A lone tryptophan sits in a loop between two helices of the target, a bacterial carboxymuconolactone decarboxylase family protein. It belongs to a site made largely of hydrophobic helical surface, with several acidic residues alongside. The binder is an 88-residue minibinder with five helices. All structures and binding effects described here are computed, and none is measured.

Target sequence: MFDLQPEEKAALHAAMKPVAEIMEEIGWERRLCDLDETQVLTLIAVAVGGFQDAMHATARQDGPEVPF

Starting binder sequence: RSLMERALGRLSPNLRRALAEAVRNRYDRVIDPALSEEEVFRVVMEILQEAADNLSGREARDLRRLMRWPGFQALLRFIISVLKNAAQ

Folding the sequences together gives this model.
């Protein structure tokens, strides 16, 4: 179903930081319909890259949150 | 230099190009205020699928694997929910 593995949950939490940084630059008050194409691209890109980076960081043995 | 430029620069050139084209092709649908959160999520997944189809080798496999992770899907839904519920 949609149960998260511990590694996925840790990666989600870590990826939230770069997402939040981009949202801060855009402005939390902006609606989706107000975003330009570059902003849409950037949000998708940071989600992909941030999650991939978080998974790599947590995949190492003594990783920060998820040694798994 | 902006956070957006740095975020885009962290991706490989092939991935950036594939995503940019897929976004360009569906931008009008993503921003359509008539779409529900679920409909926007499906459009974003279509963007990712097109990007993966325009990649090859490990990059395509890695992106397709990422798209199946429930945690990644939850992150996308969270972003969409925040933007769809922003103050008017």
């Amino acid at each position: 179903m949609f149960d998260l593995q511990p590694e996925e949950k840790a990666a989600l939490h870590a990826a939230m930081k770069p997402v939040a940084e981009i949202m801060e630059e855009i402005g939390w008050e902006r609606r989706l319909c107000d975003l330009d194409e570059t902003q849409v691209l950037t949000l998708i890109a940071v989600a992909v890259g941030g999650f991939q980076d978080a998974m790599h960081a947590t995949a190492r043995q003594d990783g920060p949150e998820v040694p798994f | 230099r902006s956070l957006m430029e740095r975020a885009l620069g962290r991706l490989s050139p092939n991935l950036r190009r594939a995503l940019a084209e897929a976004v360009r092709n569906r931008y009008d649908r993503v921003i359509d205020p008539a779409l529900s959160e679920e409909e926007v999520f499906r459009v974003v997944m279509e963007i990712l699928q097109e990007a993966a189809d325009n990649l090859s080798g490990r990059e395509a496999r890695d992106l397709r694997r990422l798209m199946r992770w429930p945690g990644f899907q939850a992150l996308l839904r969270f972003i969409i929910s925040v933007l769809k519920n922003a103050a008017q």

Each round edits the binder and compares it with the baseline, the best design up to that point.

Round 1: What does V to I at position 30, in helix 2, do?

Result: Predicted binding is essentially unchanged, and V30 stays. Both side chains rest against target L32 and V40, so the extra carbon finds no new partner.

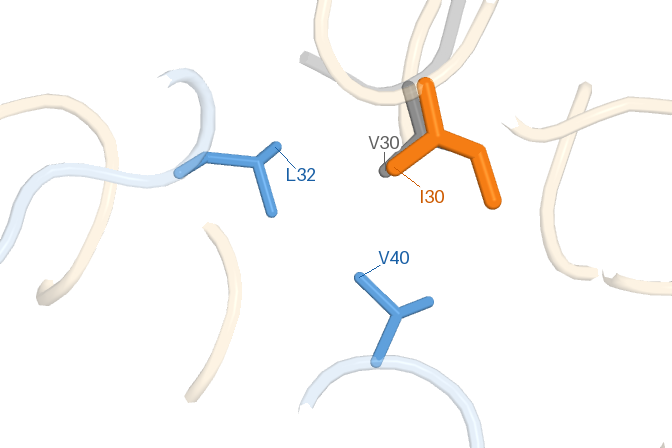
V to I at position 30 beside target L32 and V40, with the old side chain gray, the new one orange and target residues blue. Dashes in these pictures mark polar contacts in a single prediction; the text counts only contacts that most of the models share.

Round 2: What follows from Y to F at position 27 and I to A at position 31, both in helix 2?

Result: The pair is predicted to leave binding about the same and is not kept. Binder F27 still touches target L35, D36, E37 and V40 but lacks the hydroxyl that hydrogen bonds to the L35 backbone. Binder A31 only grazes target C33, which the isoleucine lies against. Neither interaction seems essential.

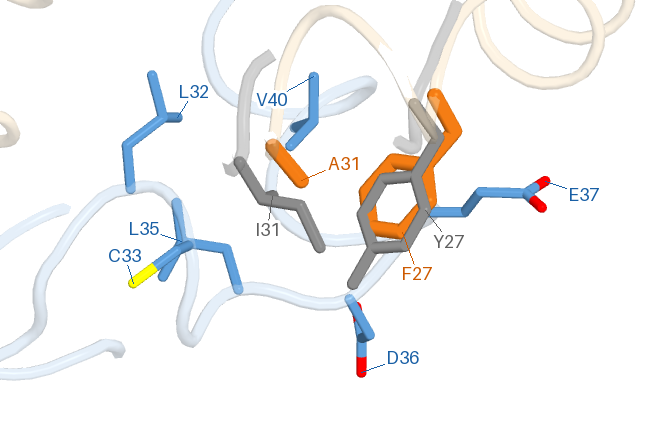
Y to F at position 27 and I to A at position 31, with target C33, L35, D36, E37 and V40.

Round 3: How does M to I at position 4, in helix 1, fare?

Result: No real shift in binding is predicted, so M4 remains. Isoleucine keeps the contact with target T42 and adds target E25, while contacts elsewhere are both gained and lost. Either hydrophobic side chain appears to serve.

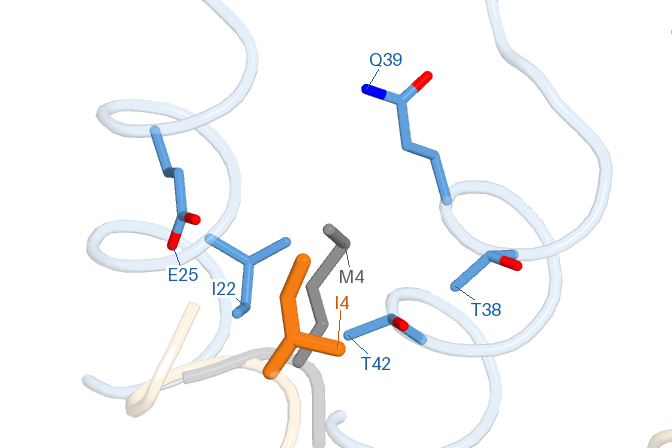
M to I at position 4, near target I22, E25 and T42.

Round 4: What is the effect of F to W at position 78, in helix 5?

Result: This edit is predicted to strengthen binding, and it enters the baseline. Phenylalanine reaches only target M16, whereas tryptophan spans M16, V19 and M23. Its larger ring probably helps by covering more of this hydrophobic stripe along a target helix. Elsewhere, binder G71 gains a backbone hydrogen bond to target E8.

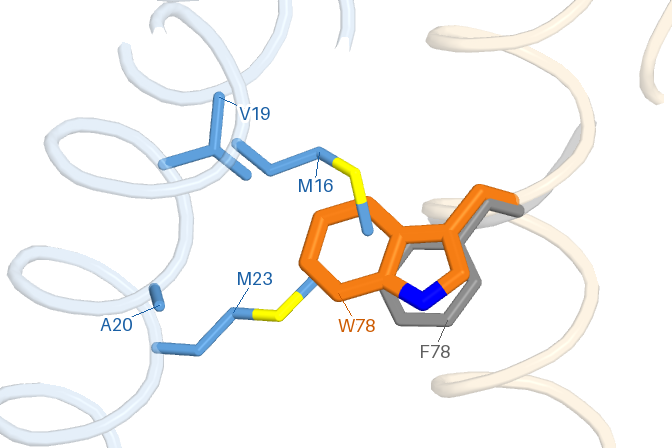
F to W at position 78, with target M16, V19, A20 and M23.

Round 5: What happens with L to Y at position 3, in helix 1, and L to I at position 75, in helix 5?

Result: Together they are predicted to weaken binding sharply, and both are dropped. Binder L75 nestles among target L12, A15, M16, A47 and F51, but isoleucine misses A15 and A47. Binder Y3 loses target E21. Branching nearer the backbone may fit poorly at position 75, though the pair does not isolate that effect.

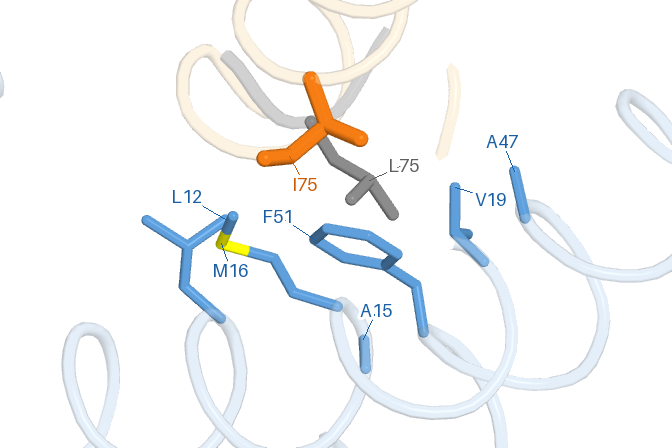
L to I at position 75, among target L12, A15, M16, A47 and F51.

Round 6: Does V to I at position 82, in helix 5, alter binding?

Result: Modelled binding holds about level, and V82 stays. Valine touches target M23 and the loop tryptophan, W28, while isoleucine touches only W28. Binder L83 picks up target M23, which may compensate.

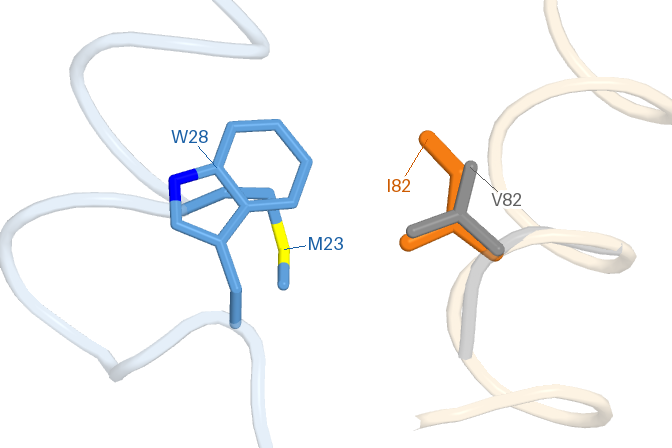
V to I at position 82, beside target M23 and W28.

Round 7: What comes of L to Q at position 83, in helix 5?

Result: The edit is predicted to be roughly neutral, leaving the baseline as it is. Glutamine preserves both the packing and the backbone-to-backbone hydrogen bond with target L32, and trades target L35 for L43. That bond uses no side-chain atoms, which may help explain why a polar residue is tolerated.

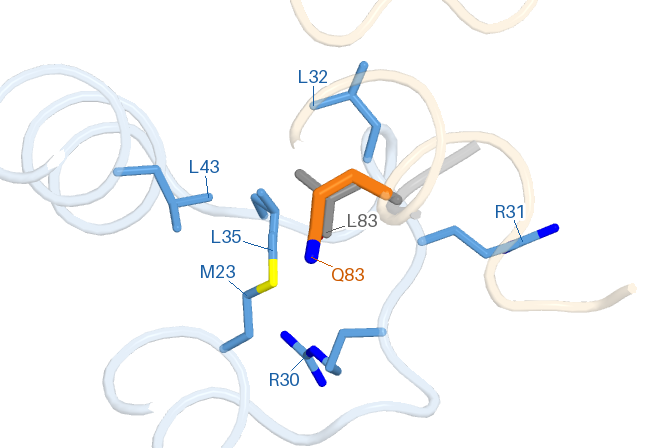
L to Q at position 83, with target M23, L32, L35 and L43.

Round 8: How does the design respond to L to Y at position 66, in helix 4?

Result: Tyrosine is predicted to diminish binding, so L66 is retained. Leucine contacts target V48, F51 and Q52, and tyrosine keeps only the latter two. A flat ring with a polar tip probably fits against the target's valine less well than a branched aliphatic chain does.

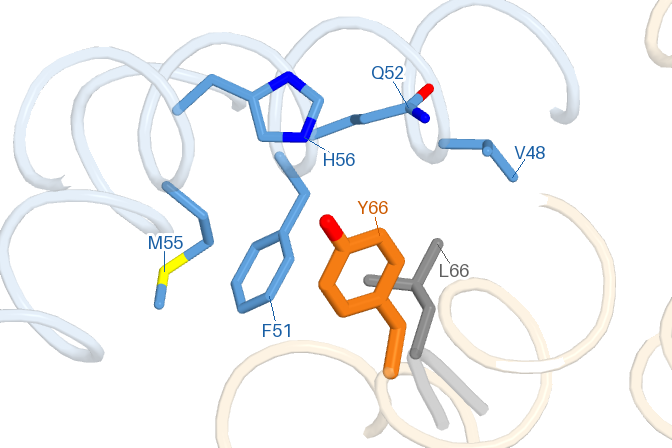
L to Y at position 66, near target V48, F51 and Q52.

Round 9: What do V to W at position 23, in helix 2, and G to Y at position 71, in helix 5, do together?

Result: They are predicted to weaken binding greatly, and neither is kept. Binder W23 holds on to target V40 but exchanges L41 for E37. Binder Y71 lies against target L4, E8 and F51, without the glycine's backbone hydrogen bond to E8. Binder L19 and A20 also lose target A45 and L41, respectively. The added bulk may disturb the seating of the helices, but either edit could be responsible.

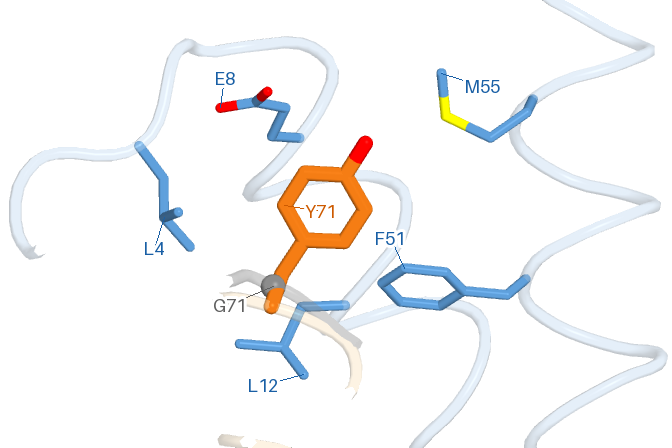
G to Y at position 71, with target L4, E8 and F51.

Round 10: Where does L to E at position 19, in helix 2, lead?

Result: This edit is predicted to diminish binding severely, and L19 stays. Leucine sits against target A45. The glutamate variant cannot be placed reliably on the target, so its contacts are unknown. A plausible cause is the cost of burying a charge against a nonpolar surface.

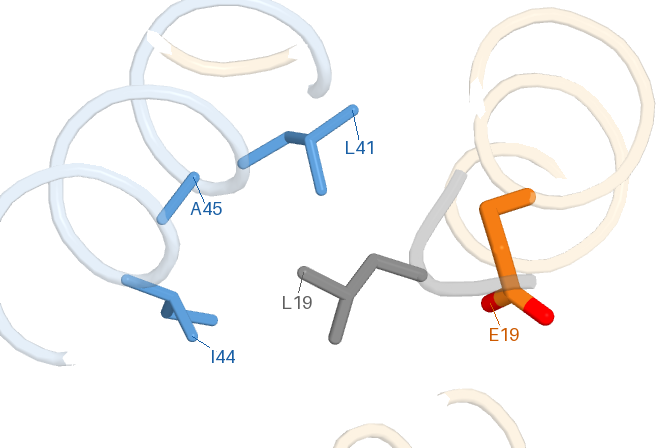
L to E at position 19, with target L41, I44 and A45.

Round 11: What about L to W at position 83, in helix 5, with A to W at position 86, in the loop beyond it?

Result: The two tryptophans are predicted to weaken binding and are set aside. Binder W83 keeps target L32 and L35 and adds L43, but the backbone hydrogen bond with L32 disappears. Position 86 moves from target R31 to W28. The lost bond, which the tolerated glutamine preserves, is a possible cause, though neither edit is tested alone.

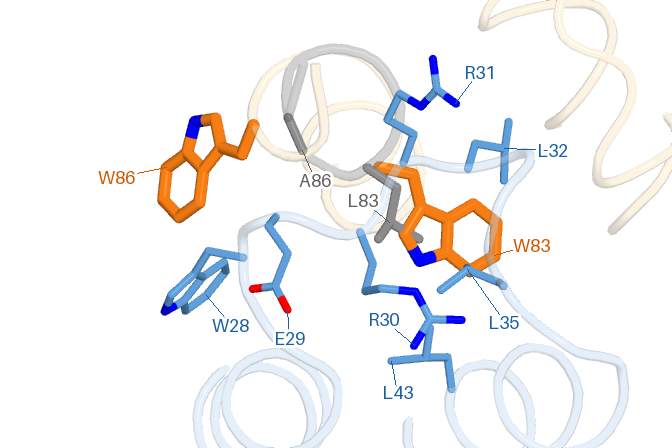
L to W at position 83 and A to W at position 86, with target W28, R31, L32, L35 and L43.

Round 12: How do R to K at position 24, in helix 2, and A to L at position 74, in helix 5, fare?

Result: Binding is predicted to stay much the same, and the baseline stands. Lysine meets target E37 just as arginine does. Binder A74 only brushes target L12, whereas leucine reaches F2, L4 and L12. These added contacts bring the pair no evident benefit.

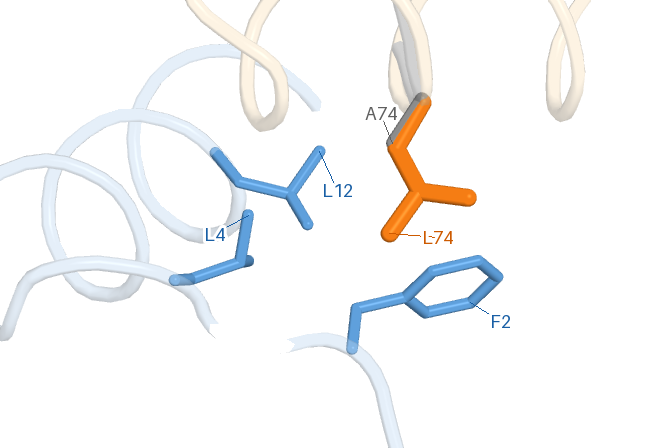
A to L at position 74, beside target F2, L4 and L12.

Round 13: What does W to Y at position 69, in the loop before helix 5, do?

Result: Tyrosine is predicted to boost binding and is carried forward. It retains the tryptophan's contacts with target E8, F51, M55 and F68 and adds P67, while binder R65 gains a hydrogen bond to the backbone of that proline. The smaller ring may let the target's tail settle closer.

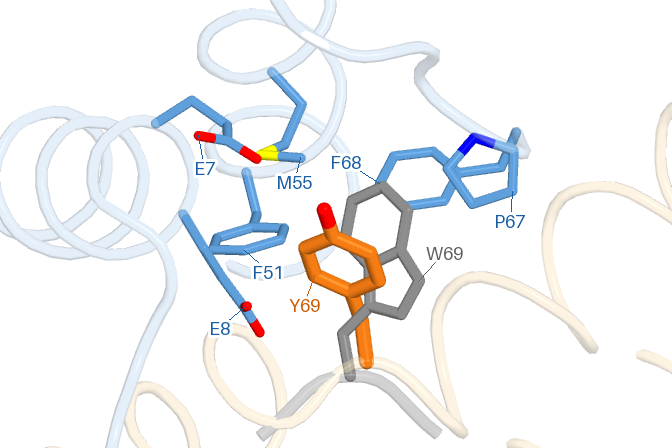
W to Y at position 69, among target E8, F51, M55, P67 and F68.

Round 14: What follows from L to Q at position 3, in helix 1, and L to R at position 75, in helix 5?

Result: The combination is predicted to diminish binding steeply and is discarded. Binder R75 keeps target L12 and M16 but loses A15, A47 and F51, and binder Y69 parts from target M55 and F68. Binder Q3 swaps contact with target E21 and I22 for a backbone hydrogen bond to E25. A charge in the hydrophobic pocket around position 75 is the likelier cause, although the effects are not separated.

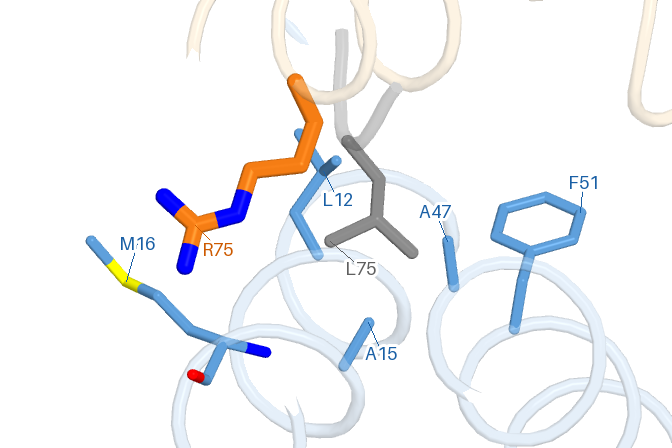
L to R at position 75, among target L12, A15, M16, A47 and F51.

Round 15: What is the effect of P to R at position 70, at the start of helix 5?

Result: Predicted binding hardly moves, so P70 remains. The proline's contact with target F2 gives way to a backbone hydrogen bond to target E8, and binder Y69 loses target P67. The gain and losses may cancel.

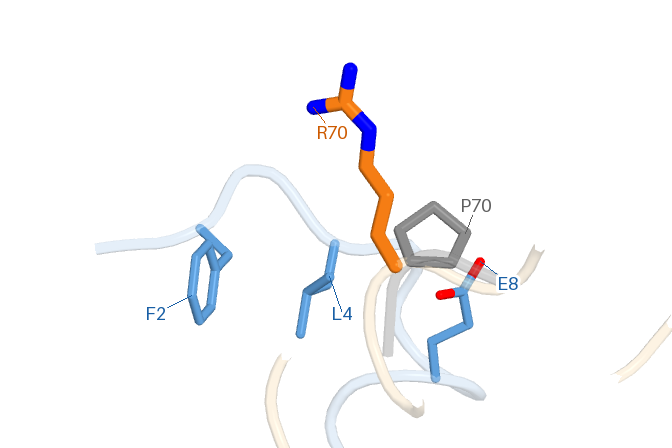
P to R at position 70, near target F2, L4 and E8.

Round 16: What happens with L to F at position 8, in helix 1, and V to L at position 30, in helix 2?

Result: Little change in binding is predicted, and the pair is not adopted. Binder F8 keeps target L41 and exchanges T42 for A45. Binder L30 only skims target L32 and V40, where valine rests against V40. The edits may each be neutral or may offset one another.

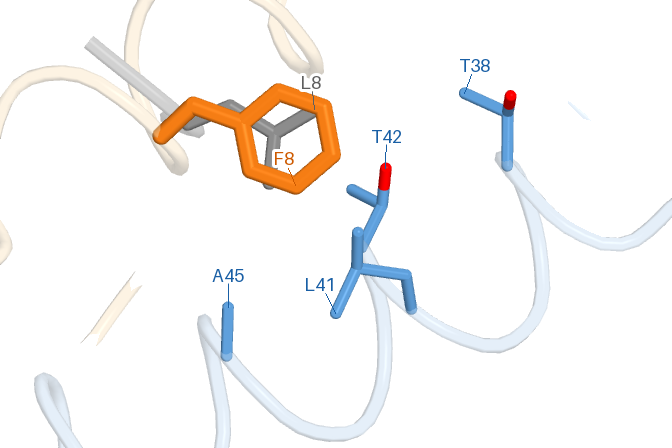
L to F at position 8, with target T38, L41, T42 and A45.

Round 17: How does W to F at position 78, in helix 5, fare with binder Y69 in place?

Result: Restoring phenylalanine is predicted to weaken binding, so W78 stays. The smaller ring touches target M16 but no longer V19. This agrees with round 4 and supports the idea that broad coverage of that helix matters.

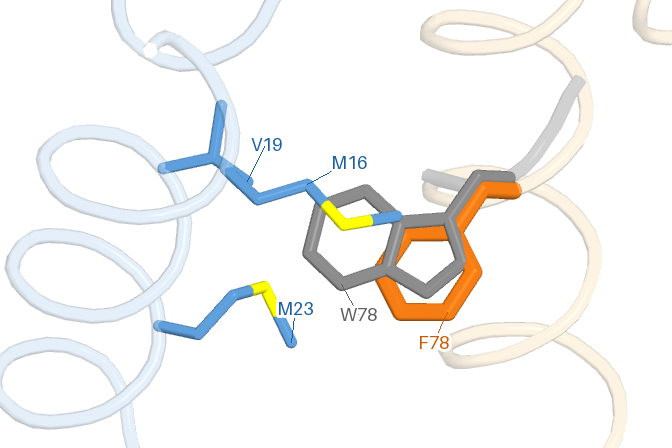
W to F at position 78, beside target M16, V19 and M23.

Round 18: What comes of L to N at position 3, in helix 1?

Result: Asparagine is predicted to leave binding about level, and L3 is retained. Packing against target E21 and I22 is replaced by a backbone hydrogen bond to E25, as with glutamine in round 14. This tolerance suggests that position 75 accounts for the large losses in rounds 5 and 14.

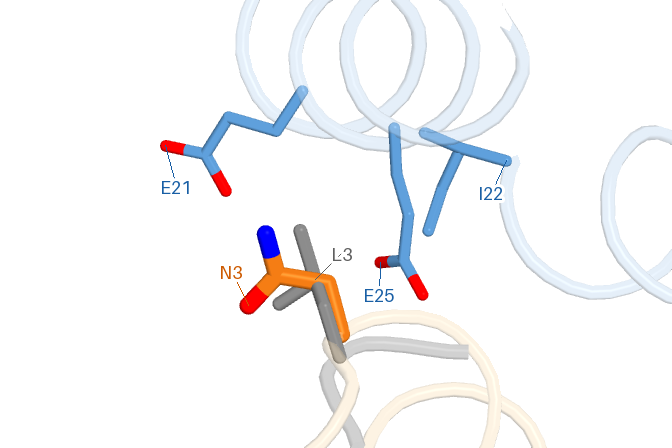
L to N at position 3, near target E21, I22 and E25.

Round 19: What do V to L at position 30, in helix 2, and A to K at position 87, in the binder's C-terminal loop, do together?

Result: The pair is predicted to boost binding, and both edits join the baseline. The contacts do not explain why: position 30 touches target V40 before and after, and position 87 scarcely reaches target E29 in either form. Lysine might be drawn to that acidic residue from a distance, but neither edit can be credited alone.

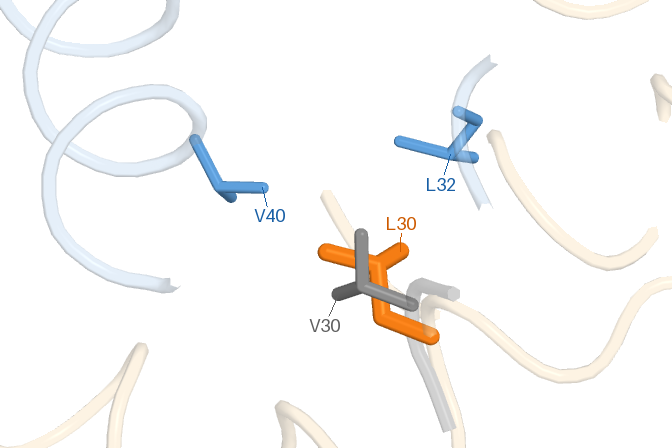
V to L at position 30, beside target L32 and V40.

The best design overall is the one from round 19, which is predicted to bind far more strongly than the start and has a confidently modelled interface. It carries V to L at position 30, W to Y at position 69, F to W at position 78 and A to K at position 87.

Final binder sequence: RSLMERALGRLSPNLRRALAEAVRNRYDRLIDPALSEEEVFRVVMEILQEAADNLSGREARDLRRLMRYPGFQALLRWIISVLKNAKQ

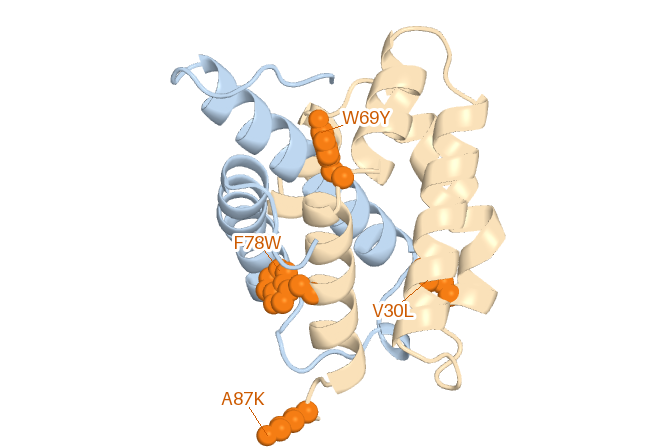
The whole final complex, with the target pale blue, the binder pale orange and the side chains that differ from the start as orange spheres.

For this target, the predictions favor closely fitted hydrophobic side chains along its helices. In binder helix 5, that means leucine at position 75 for the pocket of target L12, A15, M16, A47 and F51, and tryptophan at position 78 over target M16, V19 and W28. Around target F51, they favor leucine at position 66, which also reaches target V48, and tyrosine at position 69, which also meets the target's tail. Position 83 accepts leucine or glutamine, both of which keep the backbone hydrogen bond with target L32.

In helix 2, the predictions favor leucine at position 19 against target A45 and, less certainly, a compact valine at position 23 against target V40 and L41. Leucine at position 30 and lysine at position 87 are supported only as a pair. Positions 3, 4, 70 and 82 each tolerate at least one alternative.

The predictions argue against charge at position 19 and probably at position 75, where even isoleucine looks unsuitable. They also disfavor tyrosine at position 66 and the paired large aromatics tried at positions 23 and 71 and at positions 83 and 86. Size is best judged position by position, since the larger ring is preferred at position 78 and the smaller one at position 69.